Tuning a nanobody against a DUF4258 domain-containing protein

The target is a DUF4258 domain-containing protein from Bacteria candidate phyla: MKFRFTHHAEYRVFIERNISAEAIKETIRTPDTVTALPDGVIKCSKKLEAGMLTVVYCKDKNTYIIITAYFK

The starting nanobody, numbered sequentially along its chain: QVQLQESGGGLVQAGESLRLSCAASGGTSSIGSMGWFRQAPGKEREFVASILWSDGKTYAMDFVKGRFTISRDNSKNTLYLQMNSLKPEDTAVYYCAAAWEEIPVKYPEEYYYWGQGTQVTVSS

The predicted pose of the binder on its target:
């Protein structure tokens, strides 16, 4: 699973929100819920030990482009 | 595709009030939060206030607390900003913005949908 982030999203997700790449991969791979958003964007959520993680992404061929991720 | 349209801007005297509205249309079920930003000439776009769409919890900058109130009407998909005790320093273009995140969002790049802006001018 190949990732990249939009603009400053990497800093917000990894540093400010302390979310790991492993948590993002797990949420995308085996989500509890999935919602299709406009413009080919996907919002998925999974209950993890740390809480309910939500990941918003779009897919460009073989790459997952992470727009944002957050715990609620 | 979500579309946002602001209204309610104008010219007022210091100490007066204005109410801004922002009507959302299109794929609005994707909205997790909405907010107001403002941009004065020569300055960066500045966060004013935001509201979580599901529970109505609000966040506002200290410089507007007690004067500005953000609110929503879910039945009309409309965001409001009540601006009281206006000061000349509140003069700016006010932008409505929407994000998918269901958490407090202060950064412009986390808002994916934007209105065209409405001018608020406060004279002394």
């Amino acid at each position: 699973m190949k990732f990249r982030f939009t603009h400053h999203a990497e800093y917000r997700v990894f540093i400010e929100r302390n979310i790991s790449a492993e948590a993002i991969k797990e949420t995308i791979r085996t989500p509890d819920t999935v919602t299709a958003l406009p413009d080919g964007v996907i919002k998925c959520s999974k209950k993890l030990e740390a809480g309910m993680l939500t990941v918003v992404y779009c897919k460009d061929k073989n790459t997952y482009i992470i727009i944002t991720a957050y715990f609620k | 595709q979500v579309q946002l349209q602001e209204s309610g801007g104008g010219l007022v005297q210091a100490g007066e009030s204005l109410r801004l509205s922002c009507a959302a249309s299109g794929g609005t079920s994707s909205i997790g939060s909405m907010g107001w930003f403002r941009q004065a000439p020569g300055k960066e776009r500045e966060f004013v206030a935001s509201i979580l769409w599901s529970d109505g919890k609000t966040y506002a900058m200290d410089f507007v607390k007690g004067r500005f109130t953000i609110s929503r009407d879910n039945s009309k998909n409309t965001l409001y900003l009540q601006m009281n005790s206006l000061k000349p320093e509140d003069t700016a273009v006010y932008y409505c913005a929407a994000a998918w995140e269901e958490i407090p969002v202060k950064y412009p790049e986390e808002y994916y949908y934007w209105g065209q802006g409405t001018q608020v001018t406060v004279s002394s």

Every structure and outcome here comes from computational prediction, with no laboratory measurement behind it.

Would you rate I103L, in the binder's CDR3, as positive, negative or null for predicted affinity? The starting design has no reliable docking, so I103 has no known partners. Negative, most likely. The leucine candidate cannot be placed either, leaving no contacts to explain the drop.

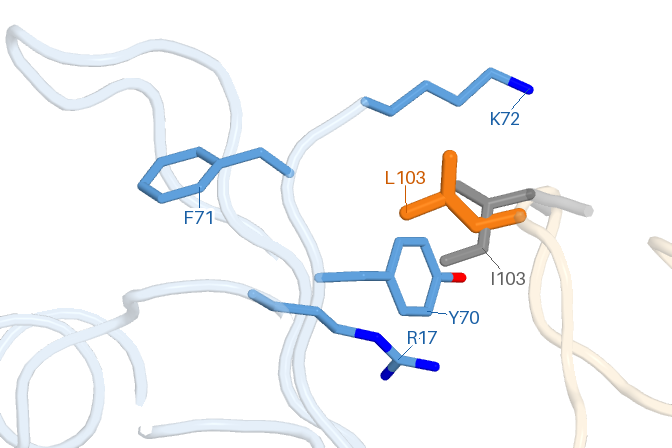
I103L is shown near target R17, Y70, F71 and K72, with the old side chain gray, the new one orange and target residues blue. These views use one predicted model apiece and draw its polar contacts as dashes; the text counts only contacts that most of the models share.

Is predicted binding impaired by E101F, Y107F and Y112S together? All three sit in CDR3, with no dependable contacts beforehand. Yes, impaired. The candidate sheds a charge and trades aromatic groups around, but its docking stays uncertain and no single swap can be blamed.

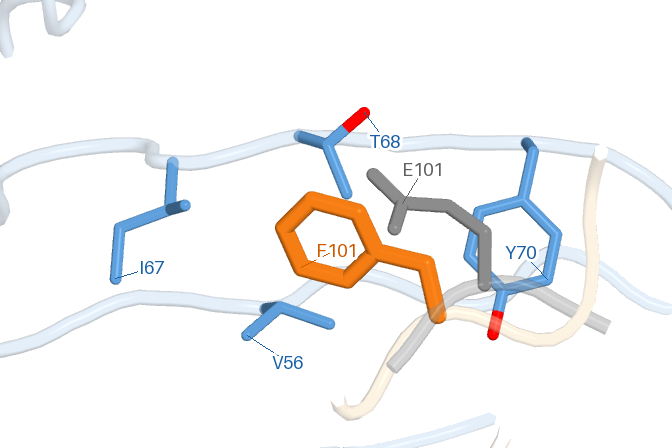
E101F is shown with target V56, I67, T68 and Y70.

Is a Y113Q candidate expected to bind less well than the starting design? This CDR3 tyrosine also has no established partners. No, it is predicted to bind far better, and it becomes the template, the design that subsequent swaps are made on. A credible complex now appears, yet Q113 makes no consistent contact with the target. The benefit may be indirect, perhaps through how the loop sits.

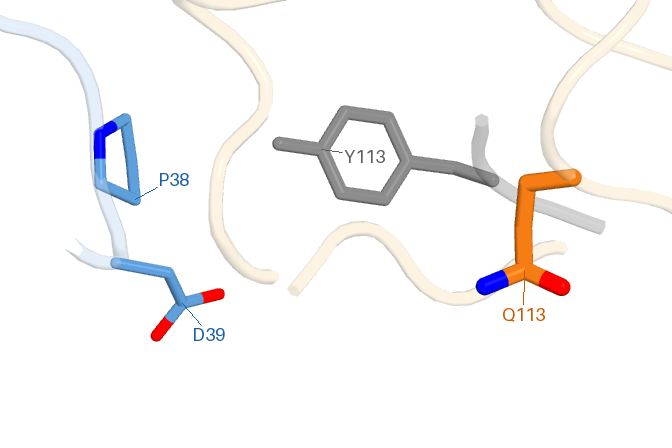
Y113Q is shown with target P38 and D39.

Good or bad for predicted binding: E101D? The binder's E101 forms salt bridges with the target's helical R12 and R17, hydrogen-bonds to T68, and rests against R17, T68 and Y70. Bad. Aspartate keeps the R17 bridge and the contacts with T68 and Y70, but loses R12 and the packing against R17. Being one carbon shorter probably costs it useful reach in this template.

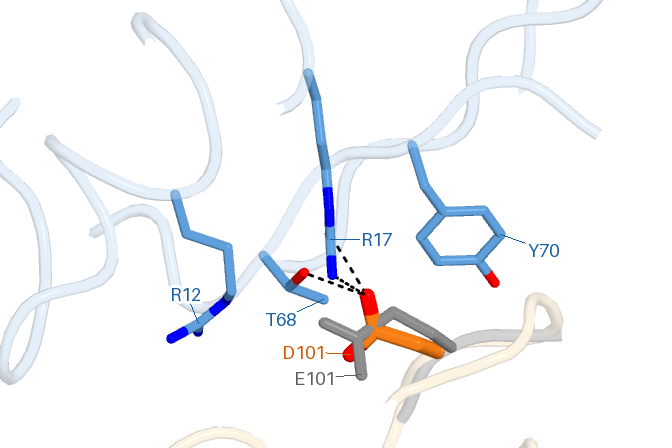
E101D is shown with target R12, R17, T68 and Y70.

How would you rate S54V, E102D and E110D together? In CDR2, S54 grazes target K72. In CDR3, E102 pairs with K43 and both touches and hydrogen-bonds to Y70, while E110 lies against R12 and pairs with R17, close to the like-charged E16. Positive, by prediction, and this is the new template. V54 makes no lasting contact. D102 keeps Y70 and trades K43 for K72, adding a backbone hydrogen bond there. D110 pairs with R12 and no longer crowds E16. Better placement of the charges is a plausible cause, though no swap is isolated.

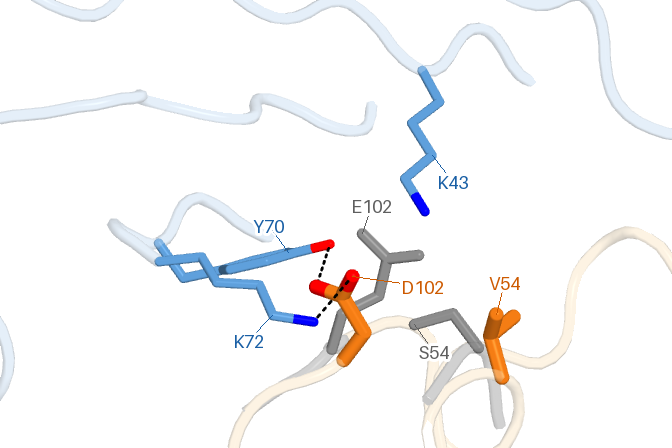
E102D and S54V are shown with target K43, Y70 and K72.

Do G27M, D102W and E109Q impair modelled binding? G27 in CDR1 skims target P38, D102 holds Y70 and K72, and E109 in CDR3 just reaches R12. Yes, severely. The candidate has no trustworthy docking. Tryptophan cannot replace the salt bridge to K72 and needs much more room, making it the natural suspect among the three.

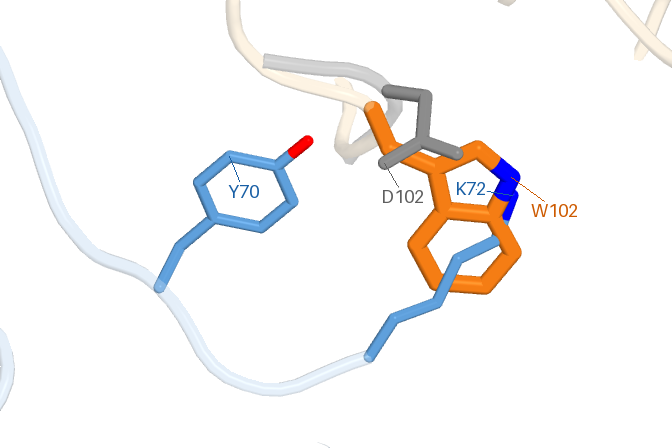
D102W, laid onto the earlier design's pose, is shown with target Y70 and K72.

Is a candidate with G27Y and E109K predicted to bind less well than the template? The old residues only brush target P38 and R12, respectively. Yes, less well in the prediction. Y27 settles against P38 and K109 forms a salt bridge with E16, so the new contacts look attractive and do not explain the loss.

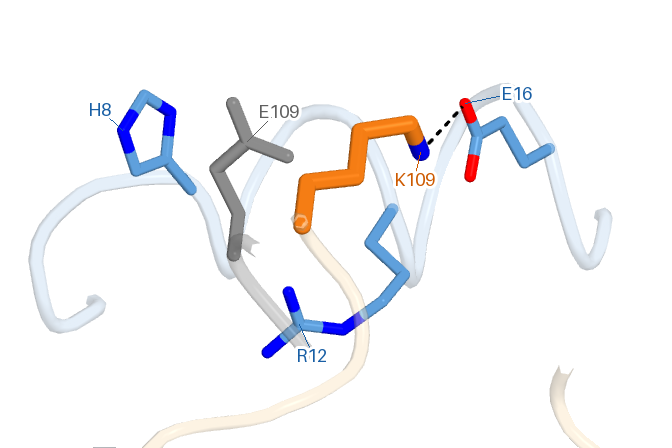
E109K is shown with target H8, R12 and E16.

Are D55W and E101L good or bad for computed binding? D55 in CDR2 pairs with target K72, while E101 pairs with R17, hydrogen-bonds to T68 and lies against Y70. Very bad, the prediction says, with no clear placement remaining. Two acids facing positive residues have become hydrophobic, which probably leaves those target charges without partners.

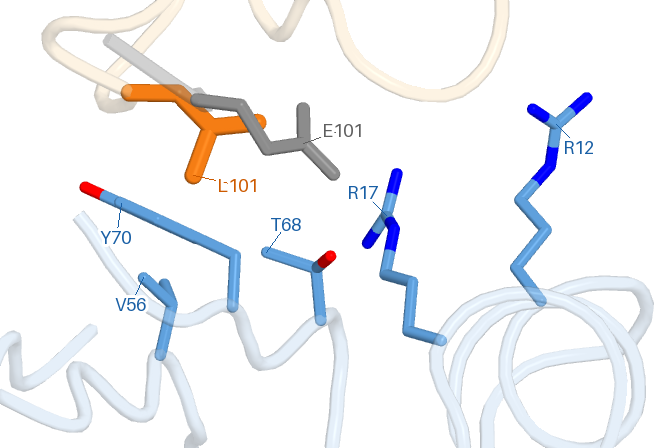
E101L is shown with target R12, R17, V56, T68 and Y70.

Positive, negative or null for predicted affinity: S29Y with D110Q? S29 in CDR1 lightly touches target L37 and P38, and D110 forms a salt bridge with R12. Negative, most likely. Y29 presses against both of its neighbours, while Q110 touches R12 without the charge pairing. Elsewhere, binder E109 takes up R12 and backbone hydrogen bonds appear to target K43 and Y70, but W100 loses its packing with T68, and E101 with R17. These gains apparently fail to cover the losses.

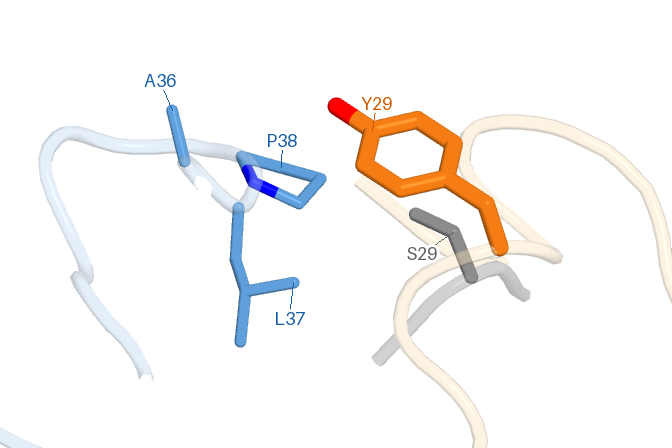
S29Y is shown with target A36, L37 and P38.

Is modelled binding impaired by E101F with V105G? E101 engages target R17, T68 and Y70, whereas V105, also in CDR3, only grazes R17. Yes, the predicted loss is large, and the docking becomes uncertain. Phenylalanine can supply neither the salt bridge nor the side-chain hydrogen bond, and glycine may loosen the loop as well.

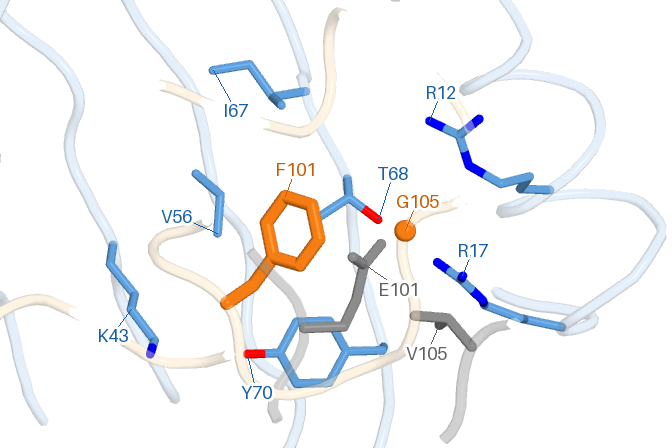
E101F and V105G are shown with target R12, R17, K43, V56, I67, T68 and Y70.

Is a candidate with W100V and D102S expected to bind less well than the template? W100 in CDR3 covers L37, V41, V56, I67 and T68, a largely hydrophobic patch on the target's strands, and D102 grips Y70 and K72. Yes, it is predicted to bind far less well, without a convincing complex. Valine is probably too small to span the patch, and serine has no charge to offer K72. Either could be responsible.

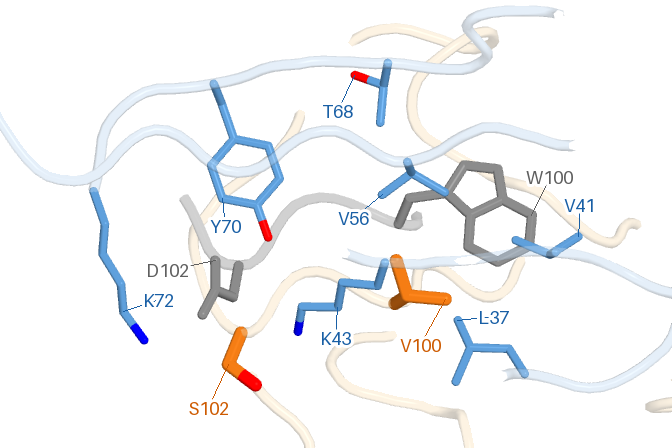
W100V and D102S are shown with target L37, V41, K43, V56, T68, Y70 and K72.

Good or bad: D102G with I103L? Both old residues lie against target Y70 and K72, with D102 adding hydrogen bonds and a salt bridge. Very bad for predicted binding, and the binder can no longer be placed reliably. Glycine removes the acid altogether, while leucine moves the side chain's branch point and may fit less neatly. Leucine also fared poorly alone in the starting design, so the loss need not come from glycine only.

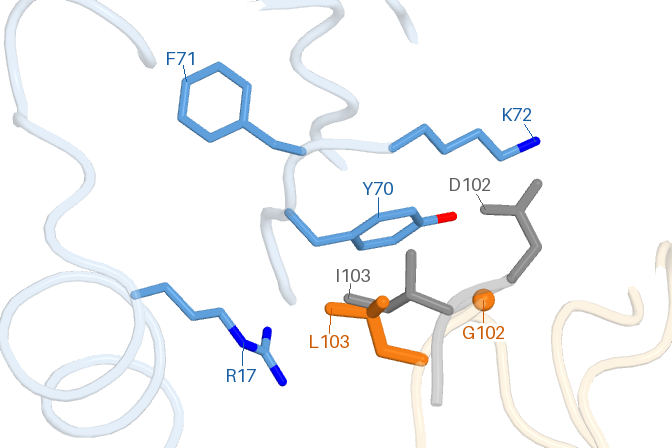
I103L and D102G are shown with target R17, Y70, F71 and K72.

How would you rate V54S with W100Y? V54 has no regular partner, and W100 spreads over the hydrophobic patch and target T68. Most likely positive for predicted affinity, and the candidate becomes the template. The restored S54 brushes K72. Y100 gives up T68 but still covers L37, V41, V56 and I67, and binder D102 now hydrogen-bonds to Y70 through the backbone instead. A single aromatic ring seems sufficient for the patch, although the gain could come from either swap.

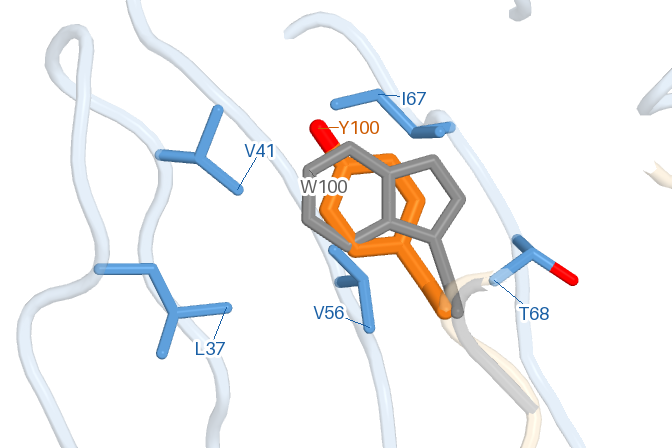
W100Y is shown with target L37, V41, V56, I67 and T68.

Do S54F and D110I impair predicted binding? S54 sits at the edge of target K72, and D110 pairs with R12. Yes, heavily, and no dependable docking survives. Both swaps put hydrophobic groups beside positive charges, and isoleucine removes a salt bridge, which together may account for the result.

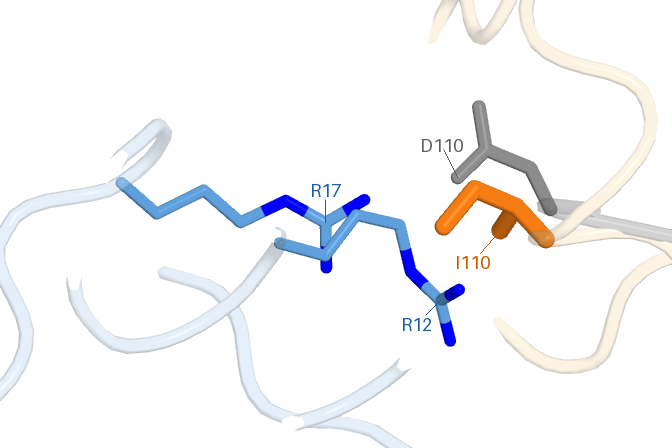
D110I, laid onto the earlier design's pose, is shown with target R12 and R17.

Is a candidate with S54G and Y100T predicted to bind less well than the template? S54 makes only slight contact with target K72, while Y100 covers the hydrophobic patch. Yes, far less well by prediction, with the binder's position left in doubt. Threonine is small and polar, so lost coverage of the patch is the likelier cause, though glycine's share is unknown.

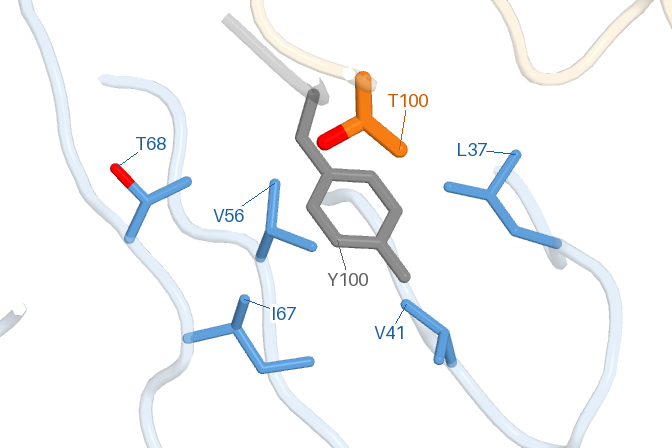
Y100T is shown with target L37, V41, V56, I67 and T68.

Are Y100I, E101A and D110Q good or bad for predicted binding? Y100 fills the patch, E101 here bridges target R12 and R17 and contacts T68 and Y70, and D110 pairs with R12. Very bad, as modelled. I100 reaches only V56, A101 only Y70, and Q110 merely skims the two arginines. Binder Y107 and E109 pick up packing and a salt bridge with R12, but backbone hydrogen bonds from Q1 to D39 and from E109 to R12 disappear. The interface seems to lose hydrophobic coverage and charge pairing at once.

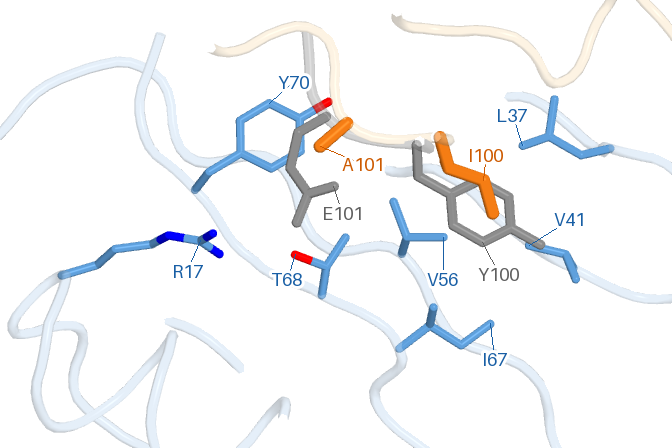
Y100I and E101A are shown with target R17, L37, V41, V56, I67, T68 and Y70.

Positive, negative or null: E101D with I103V? E101 engages target R12, R17, T68 and Y70, and I103 leans on Y70 and K72. Positive for predicted affinity, most likely, so this becomes the template. D101 keeps the R17 salt bridge and its hold on T68, and V103 retains both of isoleucine's partners. Backbone hydrogen bonds from D102 to Y70 and from E109 to R12 are lost, so the contacts do not explain the gain. Since E101D alone hurt an earlier template, its effect may depend on V103 or on the swaps adopted in between.

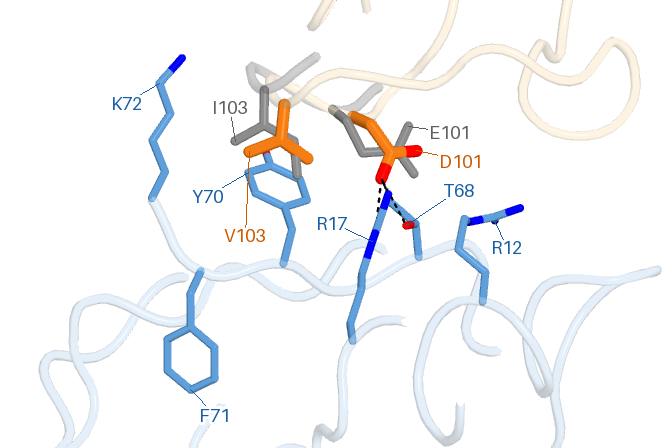
E101D and I103V are shown with target R12, R17, T68, Y70, F71 and K72.

Is predicted binding impaired by S29L? The serine lightly touches target L37 and P38. No, it is preserved at about the same level, and the template stays as it is. Leucine rests against L37, but this peripheral contact apparently adds little.

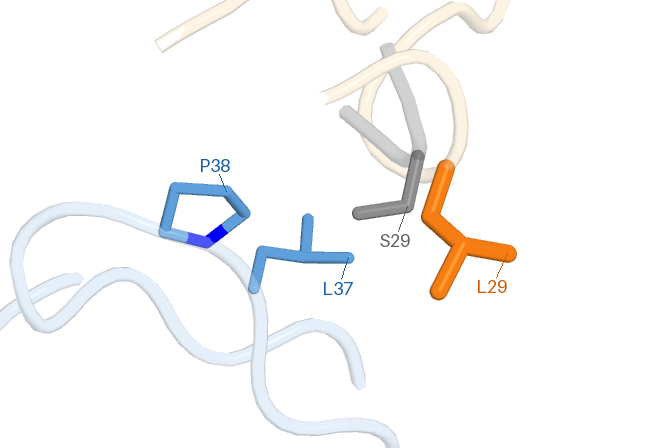
S29L is shown with target L37 and P38.

The best design overall carries W100Y, E101D, E102D, I103V, E110D and Y113Q, all in CDR3. It has a confidently modelled interface and is predicted to bind far better than the start.

Its sequence is: QVQLQESGGGLVQAGESLRLSCAASGGTSSIGSMGWFRQAPGKEREFVASILWSDGKTYAMDFVKGRFTISRDNSKNTLYLQMNSLKPEDTAVYYCAAAYDDVPVKYPEDYYQWGQGTQVTVSS

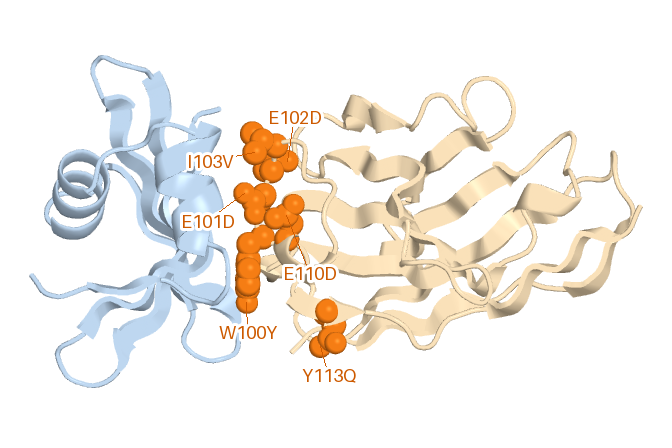
The final complex is shown with the target pale blue, the binder pale orange and side chains that differ from the start as orange spheres.

So what does this target want from a binder? The predictions favor an aromatic residue at binder position 100, tyrosine in the best design, across target L37, V41, V56 and I67. Around it they favor acids: D101 for R17 and T68, D102 for K72 and Y70, and D110 for R12. At 103 they favor a compact branched residue, valine in the best design, against Y70 and K72, and at 113 glutamine over tyrosine, despite its lack of steady contacts. In support, binder S54 and D55 meet K72, E109 rests against H8, and framework Q1 makes a backbone hydrogen bond to D39.

The predictions argue against shrinking position 100 to a nonaromatic residue, removing the acids at 55, 101, 102 or 110, and placing leucine at 103, although most of that evidence comes from combined swaps. Extra bulk at 27 or 29 adds contacts but brings no predicted gain in these candidates. Between glutamate and aspartate, the favored length appears to depend on the rest of the loop.